The target is the YjbR protein from Actinomycetota.

Target sequence: MVTEDDVRRLALALPEAVEKTMYGTPAFYVRGKWFARVREEGDVLVLPVGSEEEKAGLIAADPGAFFTTPHYDGSATVLVRFGAVDAEELGELLTDAWRLRAPGRLVAAFDTSPPPDRRLRGQGRRTRPGAGGAGDGERGDRRTA

Starting minibinder sequence: MVERILGFFLRNLLALPEEDQRKVIDVAEYGFRYLASLPEKPTPRETKREMRELLKEQLPGWDNSKIRNFASGLTVIYLIMRQ

All structures and effects on binding described here are predicted by computation, and none has been measured.

The first mutant carries Lys56Arg in binder helix 3, where the lysine forms salt bridges with target Glu88 and Glu92. Predicted affinity falls, and the starting design remains the current lead. Arginine keeps the same partners, but the binder shifts on the target. Since the charge is unchanged, the larger guanidinium group may simply fit less well.

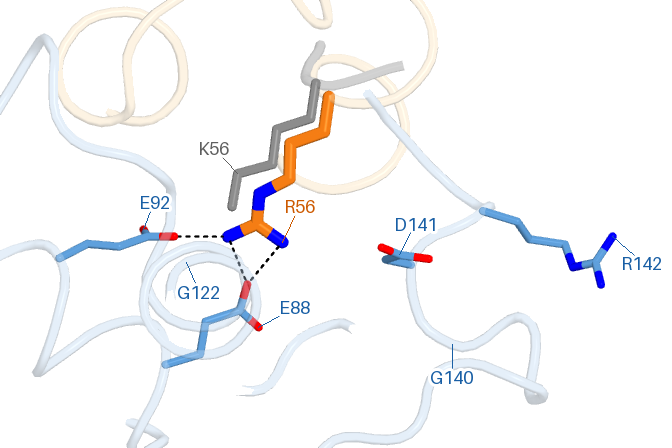
Lys56Arg near target Glu88 and Glu92, with the old side chain in gray, the new one in orange and target residues in blue. Only one of the repeated predictions is pictured each time, with dashes for its possible hydrogen bonds; the discussion ignores those that don't recur across predictions.

Ile5Val shortens a helix 1 side chain that rests against target Ala56 and Gly57. This mutant outperforms the starting design in silico and becomes the current lead. Valine touches the same residues from an adjusted pose. Alanine and glycine leave a shallow surface on the target helix, which a compact hydrophobic group probably lets the binder approach more comfortably.

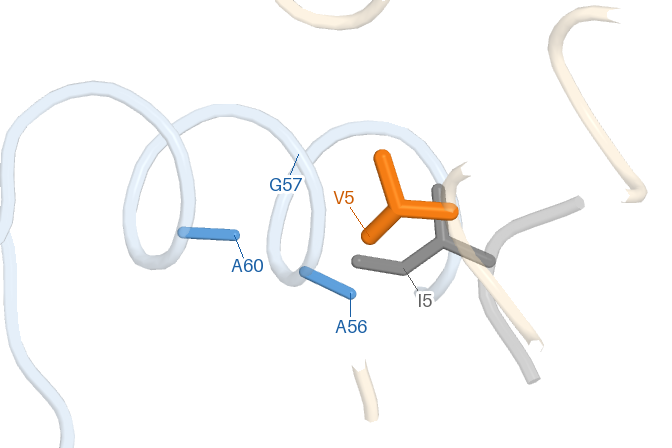
Ile5Val beside target Ala56, Gly57 and Ala60.

Lys66Ser and Arg68Ala are introduced together in helix 4. Binder Lys66 has no consistent partner, whereas Arg68 pairs with target Glu54 and Asp96 and lies against target Leu58 and Leu93. The combination is predicted to be severely damaging, and no reliable binding mode emerges. Losing the arginine's ionic and nonpolar contacts is a plausible cause, although the substitutions are not tested separately.

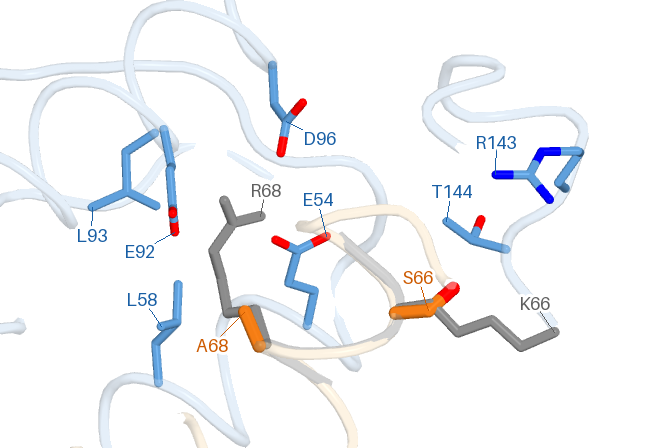
Lys66Ser and Arg68Ala superimposed on the current lead's pose, with target Glu54, Leu58, Leu93 and Asp96.

In helix 4, Asn64Lys replaces a residue in contact with target Glu92. The mutant scores far below the current lead. Lysine still touches Glu92 but forms no salt bridge, while binder Lys56 loses its bridge to that glutamate and binder Arg45 loses contact with target Val85. A long cationic side chain here may disturb neighboring interactions without adding a useful one.

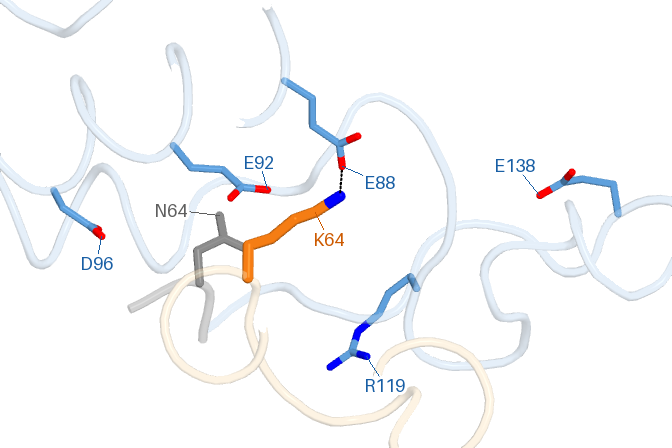
Asn64Lys with target Glu88, Glu92 and Asp96.

Asn69Lys places a positive charge at a helix 4 position that touches target Glu54. Predicted affinity falls sharply. The binder cannot be placed with confidence, so no contacts are available to explain the loss. A nearby carboxylate is evidently not enough to make lysine suitable.

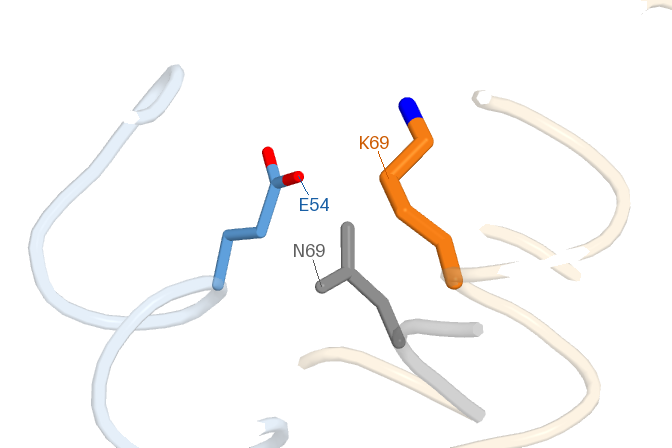
Asn69Lys next to target Glu54.

The next mutant combines Val5Leu and Phe8Arg in helix 1, where valine meets target Ala56 and Gly57 and phenylalanine lies against target Glu53. It underperforms the current lead in silico. Binder Arg8 adds a salt bridge to that glutamate, but Leu5 retains only the alanine contact. As the binder moves, its Pro44 reaches target Asp62, its Lys48 loses the bridge to that aspartate, and its Arg45 loses a hydrogen bond to the backbone of target Ala84. These losses may outweigh the new ion pair, though neither substitution can be blamed individually.

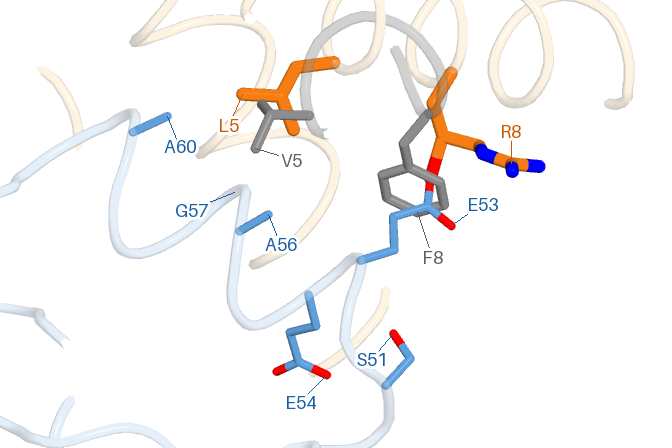
Val5Leu and Phe8Arg opposite target Glu53, Glu54, Ala56 and Gly57.

Ser72Lys and Leu79Asp add charges along helix 4. The serine sits against target Gly57, and the leucine only grazes target Ala60 and Ala61. Together the substitutions are expected to reduce affinity greatly, and the modelled complex is uncertain. These small, uncharged target residues probably offer neither room for lysine nor compensation for charge, but the share of each substitution is unknown.

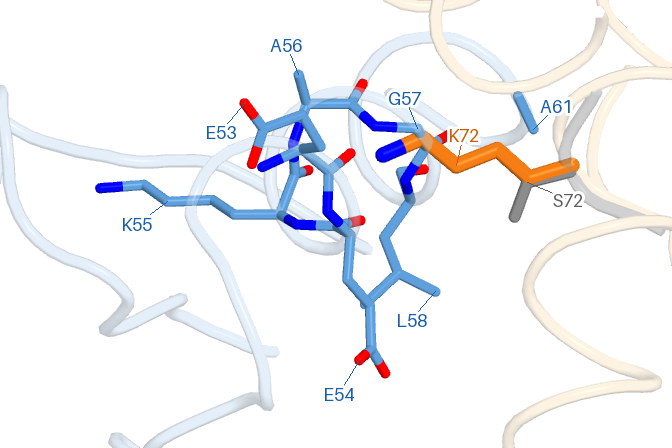
Ser72Lys overlaid on the current lead's pose, near target Gly57, Leu58 and Ala61.

Lys48Glu in helix 3 is paired with Asp63His in the following loop. Binder Lys48 bridges target Asp62 and Glu89, while binder Asp63 makes no persistent contact. This mutant scores far below the current lead. The new glutamate lies close to those same carboxylates, and the histidine touches target Asp111. In the altered pose, binder Arg45 and Arg52 pair with target Glu89 and binder Ser65 gains a backbone hydrogen bond to target Asp96, but binder Arg68 loses its salt bridges. Charge repulsion could drive the rearrangement, although a contribution from the histidine cannot be excluded.

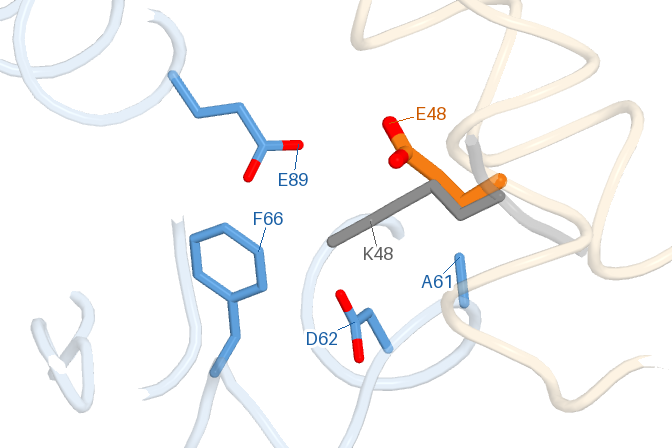
Lys48Glu among target Ala61, Asp62, Phe66 and Glu89.

Arg45Trp changes a helix 3 residue that hydrogen-bonds to the backbone of target Ala84 and touches target Val85. The substitution is predicted to be highly damaging. Tryptophan lies instead against target Asp86, Glu88 and Glu89, and the binder is repositioned. Among other changes, binder Arg52 leaves target Glu89 and binder Lys56 loses its bridge to target Glu88. The bulky indole seems poorly matched to this acidic patch and may displace helix 3.

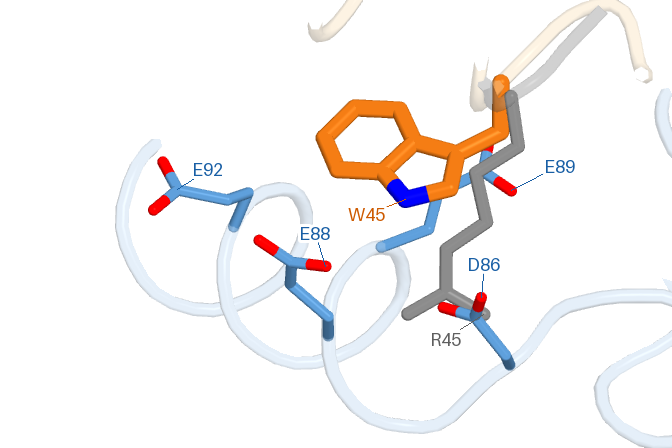
Arg45Trp with target Asp86, Glu88 and Glu89, the earlier binder being superimposed on the new pose.

Asp63Leu makes a loop residue with no lasting target contact hydrophobic. The substitution is predicted to be tolerated, with essentially no change in affinity, and is not carried forward. Although the pose moves, leucine also finds no regular partner, suggesting that this side chain contributes little to the interface.

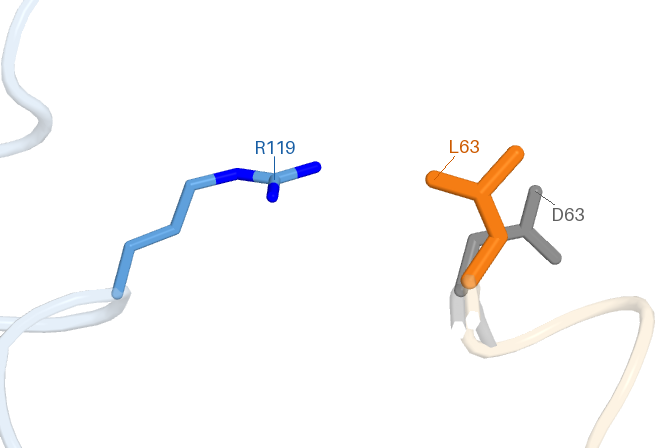
Asp63Leu and target Arg119, with the earlier binder overlaid on the new pose.

Arg68Phe puts an aromatic ring in place of the helix 4 arginine that bridges target Glu54 and Asp96 and contacts target Leu58 and Leu93. Predicted affinity falls steeply, and no dependable pose is found. Phenylalanine could in principle suit the leucines, but it cannot pair with the carboxylates, so hydrophobic contact alone appears insufficient.

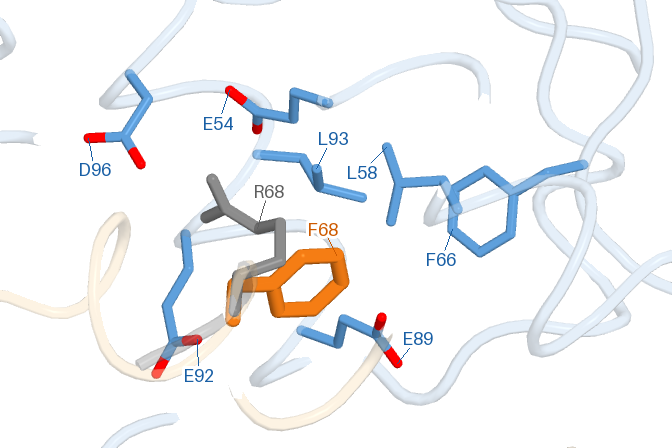
Arg68Phe placed on the current lead's pose, among target Glu54, Leu58, Leu93 and Asp96.

Another helix 3 mutant combines Lys48Glu with Arg52Tyr. The lysine pairs with target Asp62 and Glu89, and the arginine lies along target Glu89 while bridging to target Glu92. The mutant underperforms by a wide margin in silico, and its binding geometry is unresolved. Reversing one positive charge and removing another probably spoils the match to this acidic surface, though their separate effects are unknown.

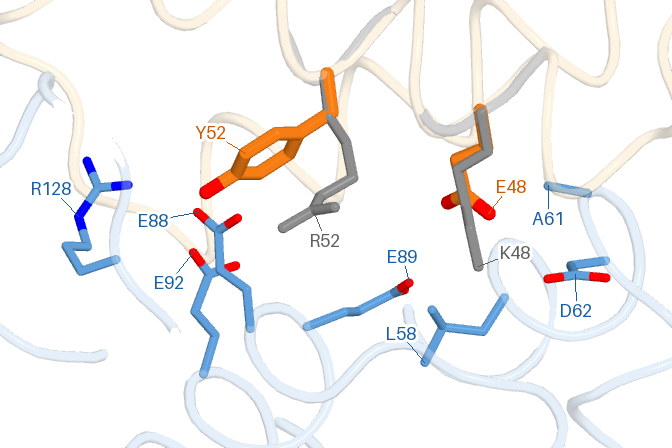
Lys48Glu and Arg52Tyr mapped onto the current lead's pose, with target Asp62, Glu89 and Glu92.

Arg68Lys retains a positive charge at the helix 4 position that engages target Glu54, Leu58, Leu93 and Asp96. It is expected to reduce affinity severely, and the binder has no well-defined placement. Taken with the phenylalanine mutant, this suggests a need for arginine itself. Its longer reach and broad guanidinium group may span the carboxylates in a way that lysine cannot.

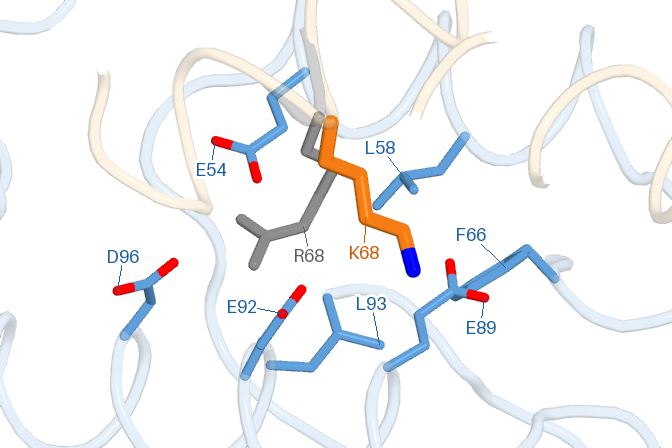
Arg68Lys shown in the current lead's pose, with target Glu54, Leu58, Leu93 and Asp96.

Val76Trp enlarges a helix 4 side chain seated on target Ala60 and Ala61. The mutant scores far below the current lead. Tryptophan keeps only the Ala60 contact, and the binder settles differently: its Val5 reaches target Ala60 and its Phe8 reaches target Glu54, but its Ser72 leaves target Gly57. The large ring probably prevents helix 4 from lying closely along the target helix.

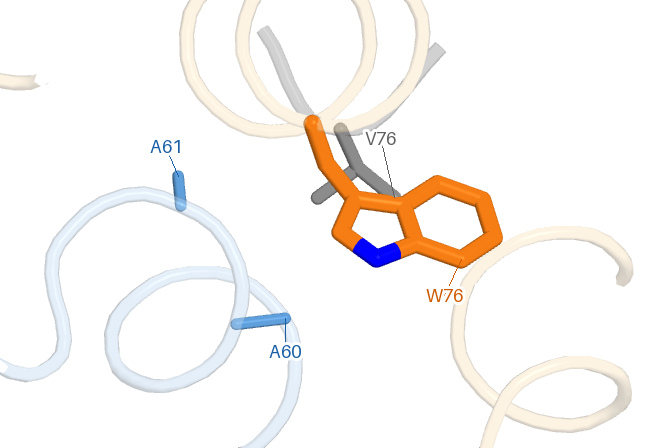
Val76Trp against target Ala60 and Ala61.

Ser72Arg alters the helix 4 residue that faces target Gly57. The change is predicted to be strongly damaging and gives no trustworthy model of the complex. Close packing against glycine likely leaves space for only a small side chain, a reading that also fits the earlier mutant containing Ser72Lys.

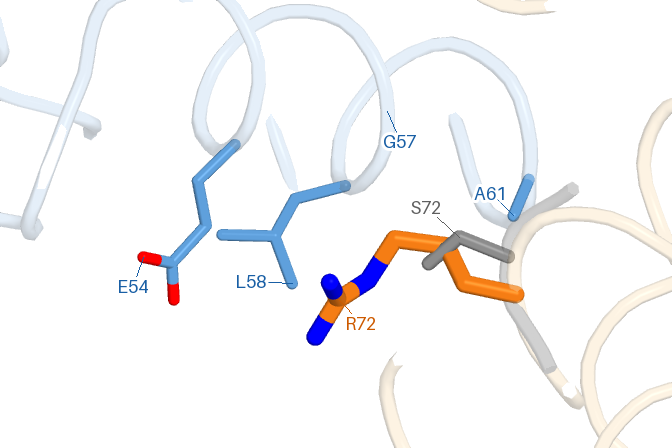
Ser72Arg superimposed on the current lead's pose, beside target Glu54, Gly57, Leu58 and Ala61.

Arg52Pro is combined with Asp63Leu. The helix 3 arginine contacts target Glu89 and pairs with target Glu92, whereas the loop aspartate has no stable partner. Predicted affinity falls markedly, and the binder's position is uncertain. Because Asp63Leu alone is neutral, proline is the likely cause. It removes a salt bridge and, lacking a backbone amide hydrogen, may also distort the helix.

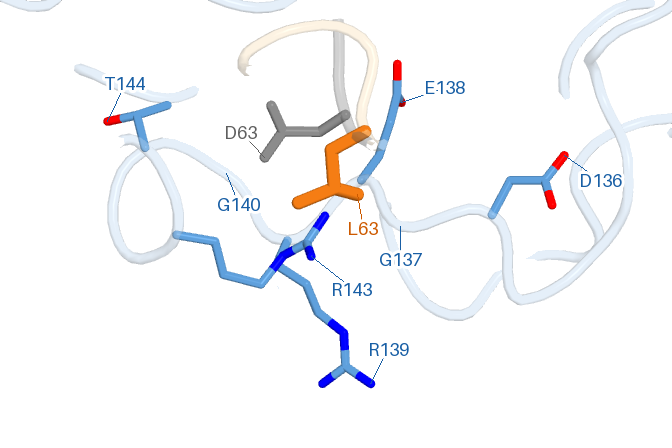
Asp63Leu laid over the current lead's pose, with target Glu138, Arg139 and Arg143.

Arg49Lys in helix 3 is introduced with Asn64Ser in helix 4. The arginine makes only marginal contact with target Asp86, and the asparagine touches target Glu92. The pair is expected to enhance affinity, and both substitutions pass into the current lead. Binder Lys49 forms a salt bridge with target Asp86, while binder Ser64 keeps the glutamate contact and adds a hydrogen bond to target Asp96. Binder Arg45 also exchanges target Val85 for Asp62, and binder Glu53 no longer sits close to the like-charged target Glu88. The shorter side chains may align better with their acidic partners, but the gain cannot be assigned to either alone.

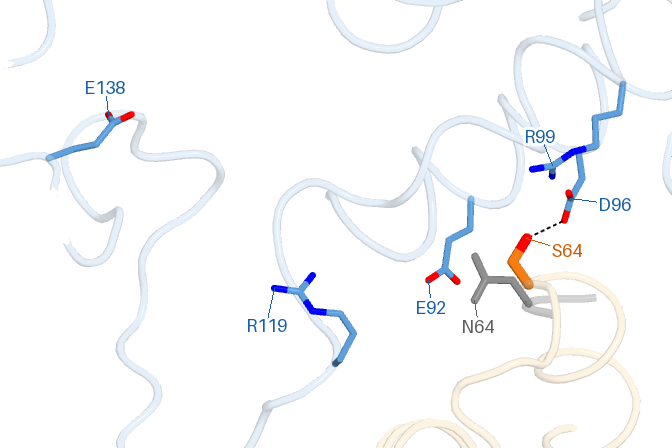
Asn64Ser near target Glu92, Asp96 and Arg99.

Arg45His replaces the helix 3 arginine that now touches target Asp62 and Ala84 and hydrogen-bonds to the latter's backbone. Predicted affinity rises, and the substitution is retained. With a shift in pose, histidine gives up the alanine and both contacts and hydrogen-bonds to target Asp62. Given the tryptophan result, the benefit probably comes from a compact polar ring suited to this aspartate, rather than from aromatic character as such.

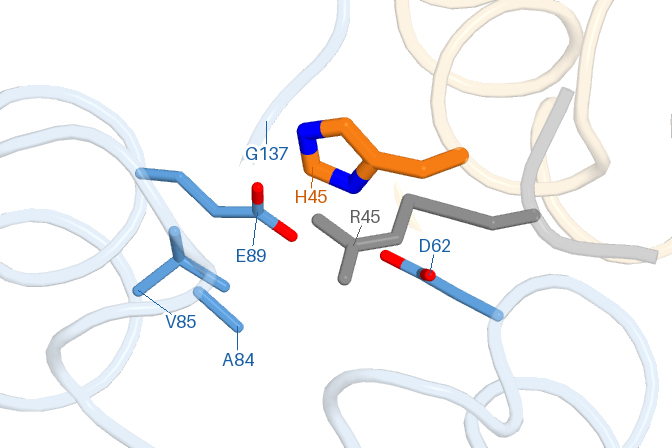
Arg45His with target Asp62, Ala84, Val85 and Glu89.

The best design in the series carries Ile5Val, Arg45His, Arg49Lys and Asn64Ser. It scores far above the starting design, and its interface is predicted with confidence.

Final sequence: MVERVLGFFLRNLLALPEEDQRKVIDVAEYGFRYLASLPEKPTPHETKKEMRELLKEQLPGWDSSKIRNFASGLTVIYLIMRQ

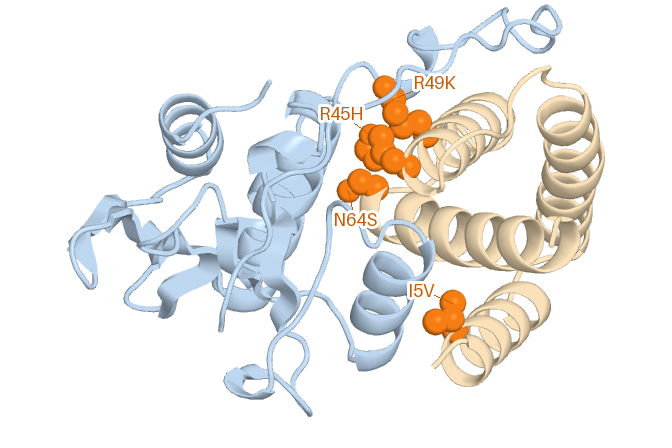
The final complex, with the target in pale blue, the binder in pale orange and the side chains that differ from the start as orange spheres.

The predictions favor a binder that meets this target's acidic helices with precisely placed positive charges. The clearest preference is for arginine at binder position 68, spanning target Glu54 and Asp96 while lying against target Leu58 and Leu93. On helix 3, binder Lys48 pairs with target Asp62 and Glu89, binder Arg52 with target Glu92, and binder Lys56, preferred over arginine, with target Glu88 and Glu92. Binder Arg4 adds salt bridges to target Glu52 and Glu53, and binder Tyr34 and Glu50 engage target Arg128, although these positions are not varied.

Elsewhere, the predictions favor compact side chains. Histidine at binder position 45 hydrogen-bonds to target Asp62, and serine at 64, favored in combination with lysine at 49, does so to target Asp96. Binder Val5, Ser72 and Val76 fit the shallow surface formed by target Ala56, Gly57, Ala60 and Ala61. The models disfavor bulky or charged residues against that surface, tryptophan at binder position 45, and mutants that bring acid or proline into the basic face of helix 3. They also disfavor lysine at binder positions 64 and 69 despite the acidic neighbors, so positive charge appears to help only where the side chain fits and reaches a partner.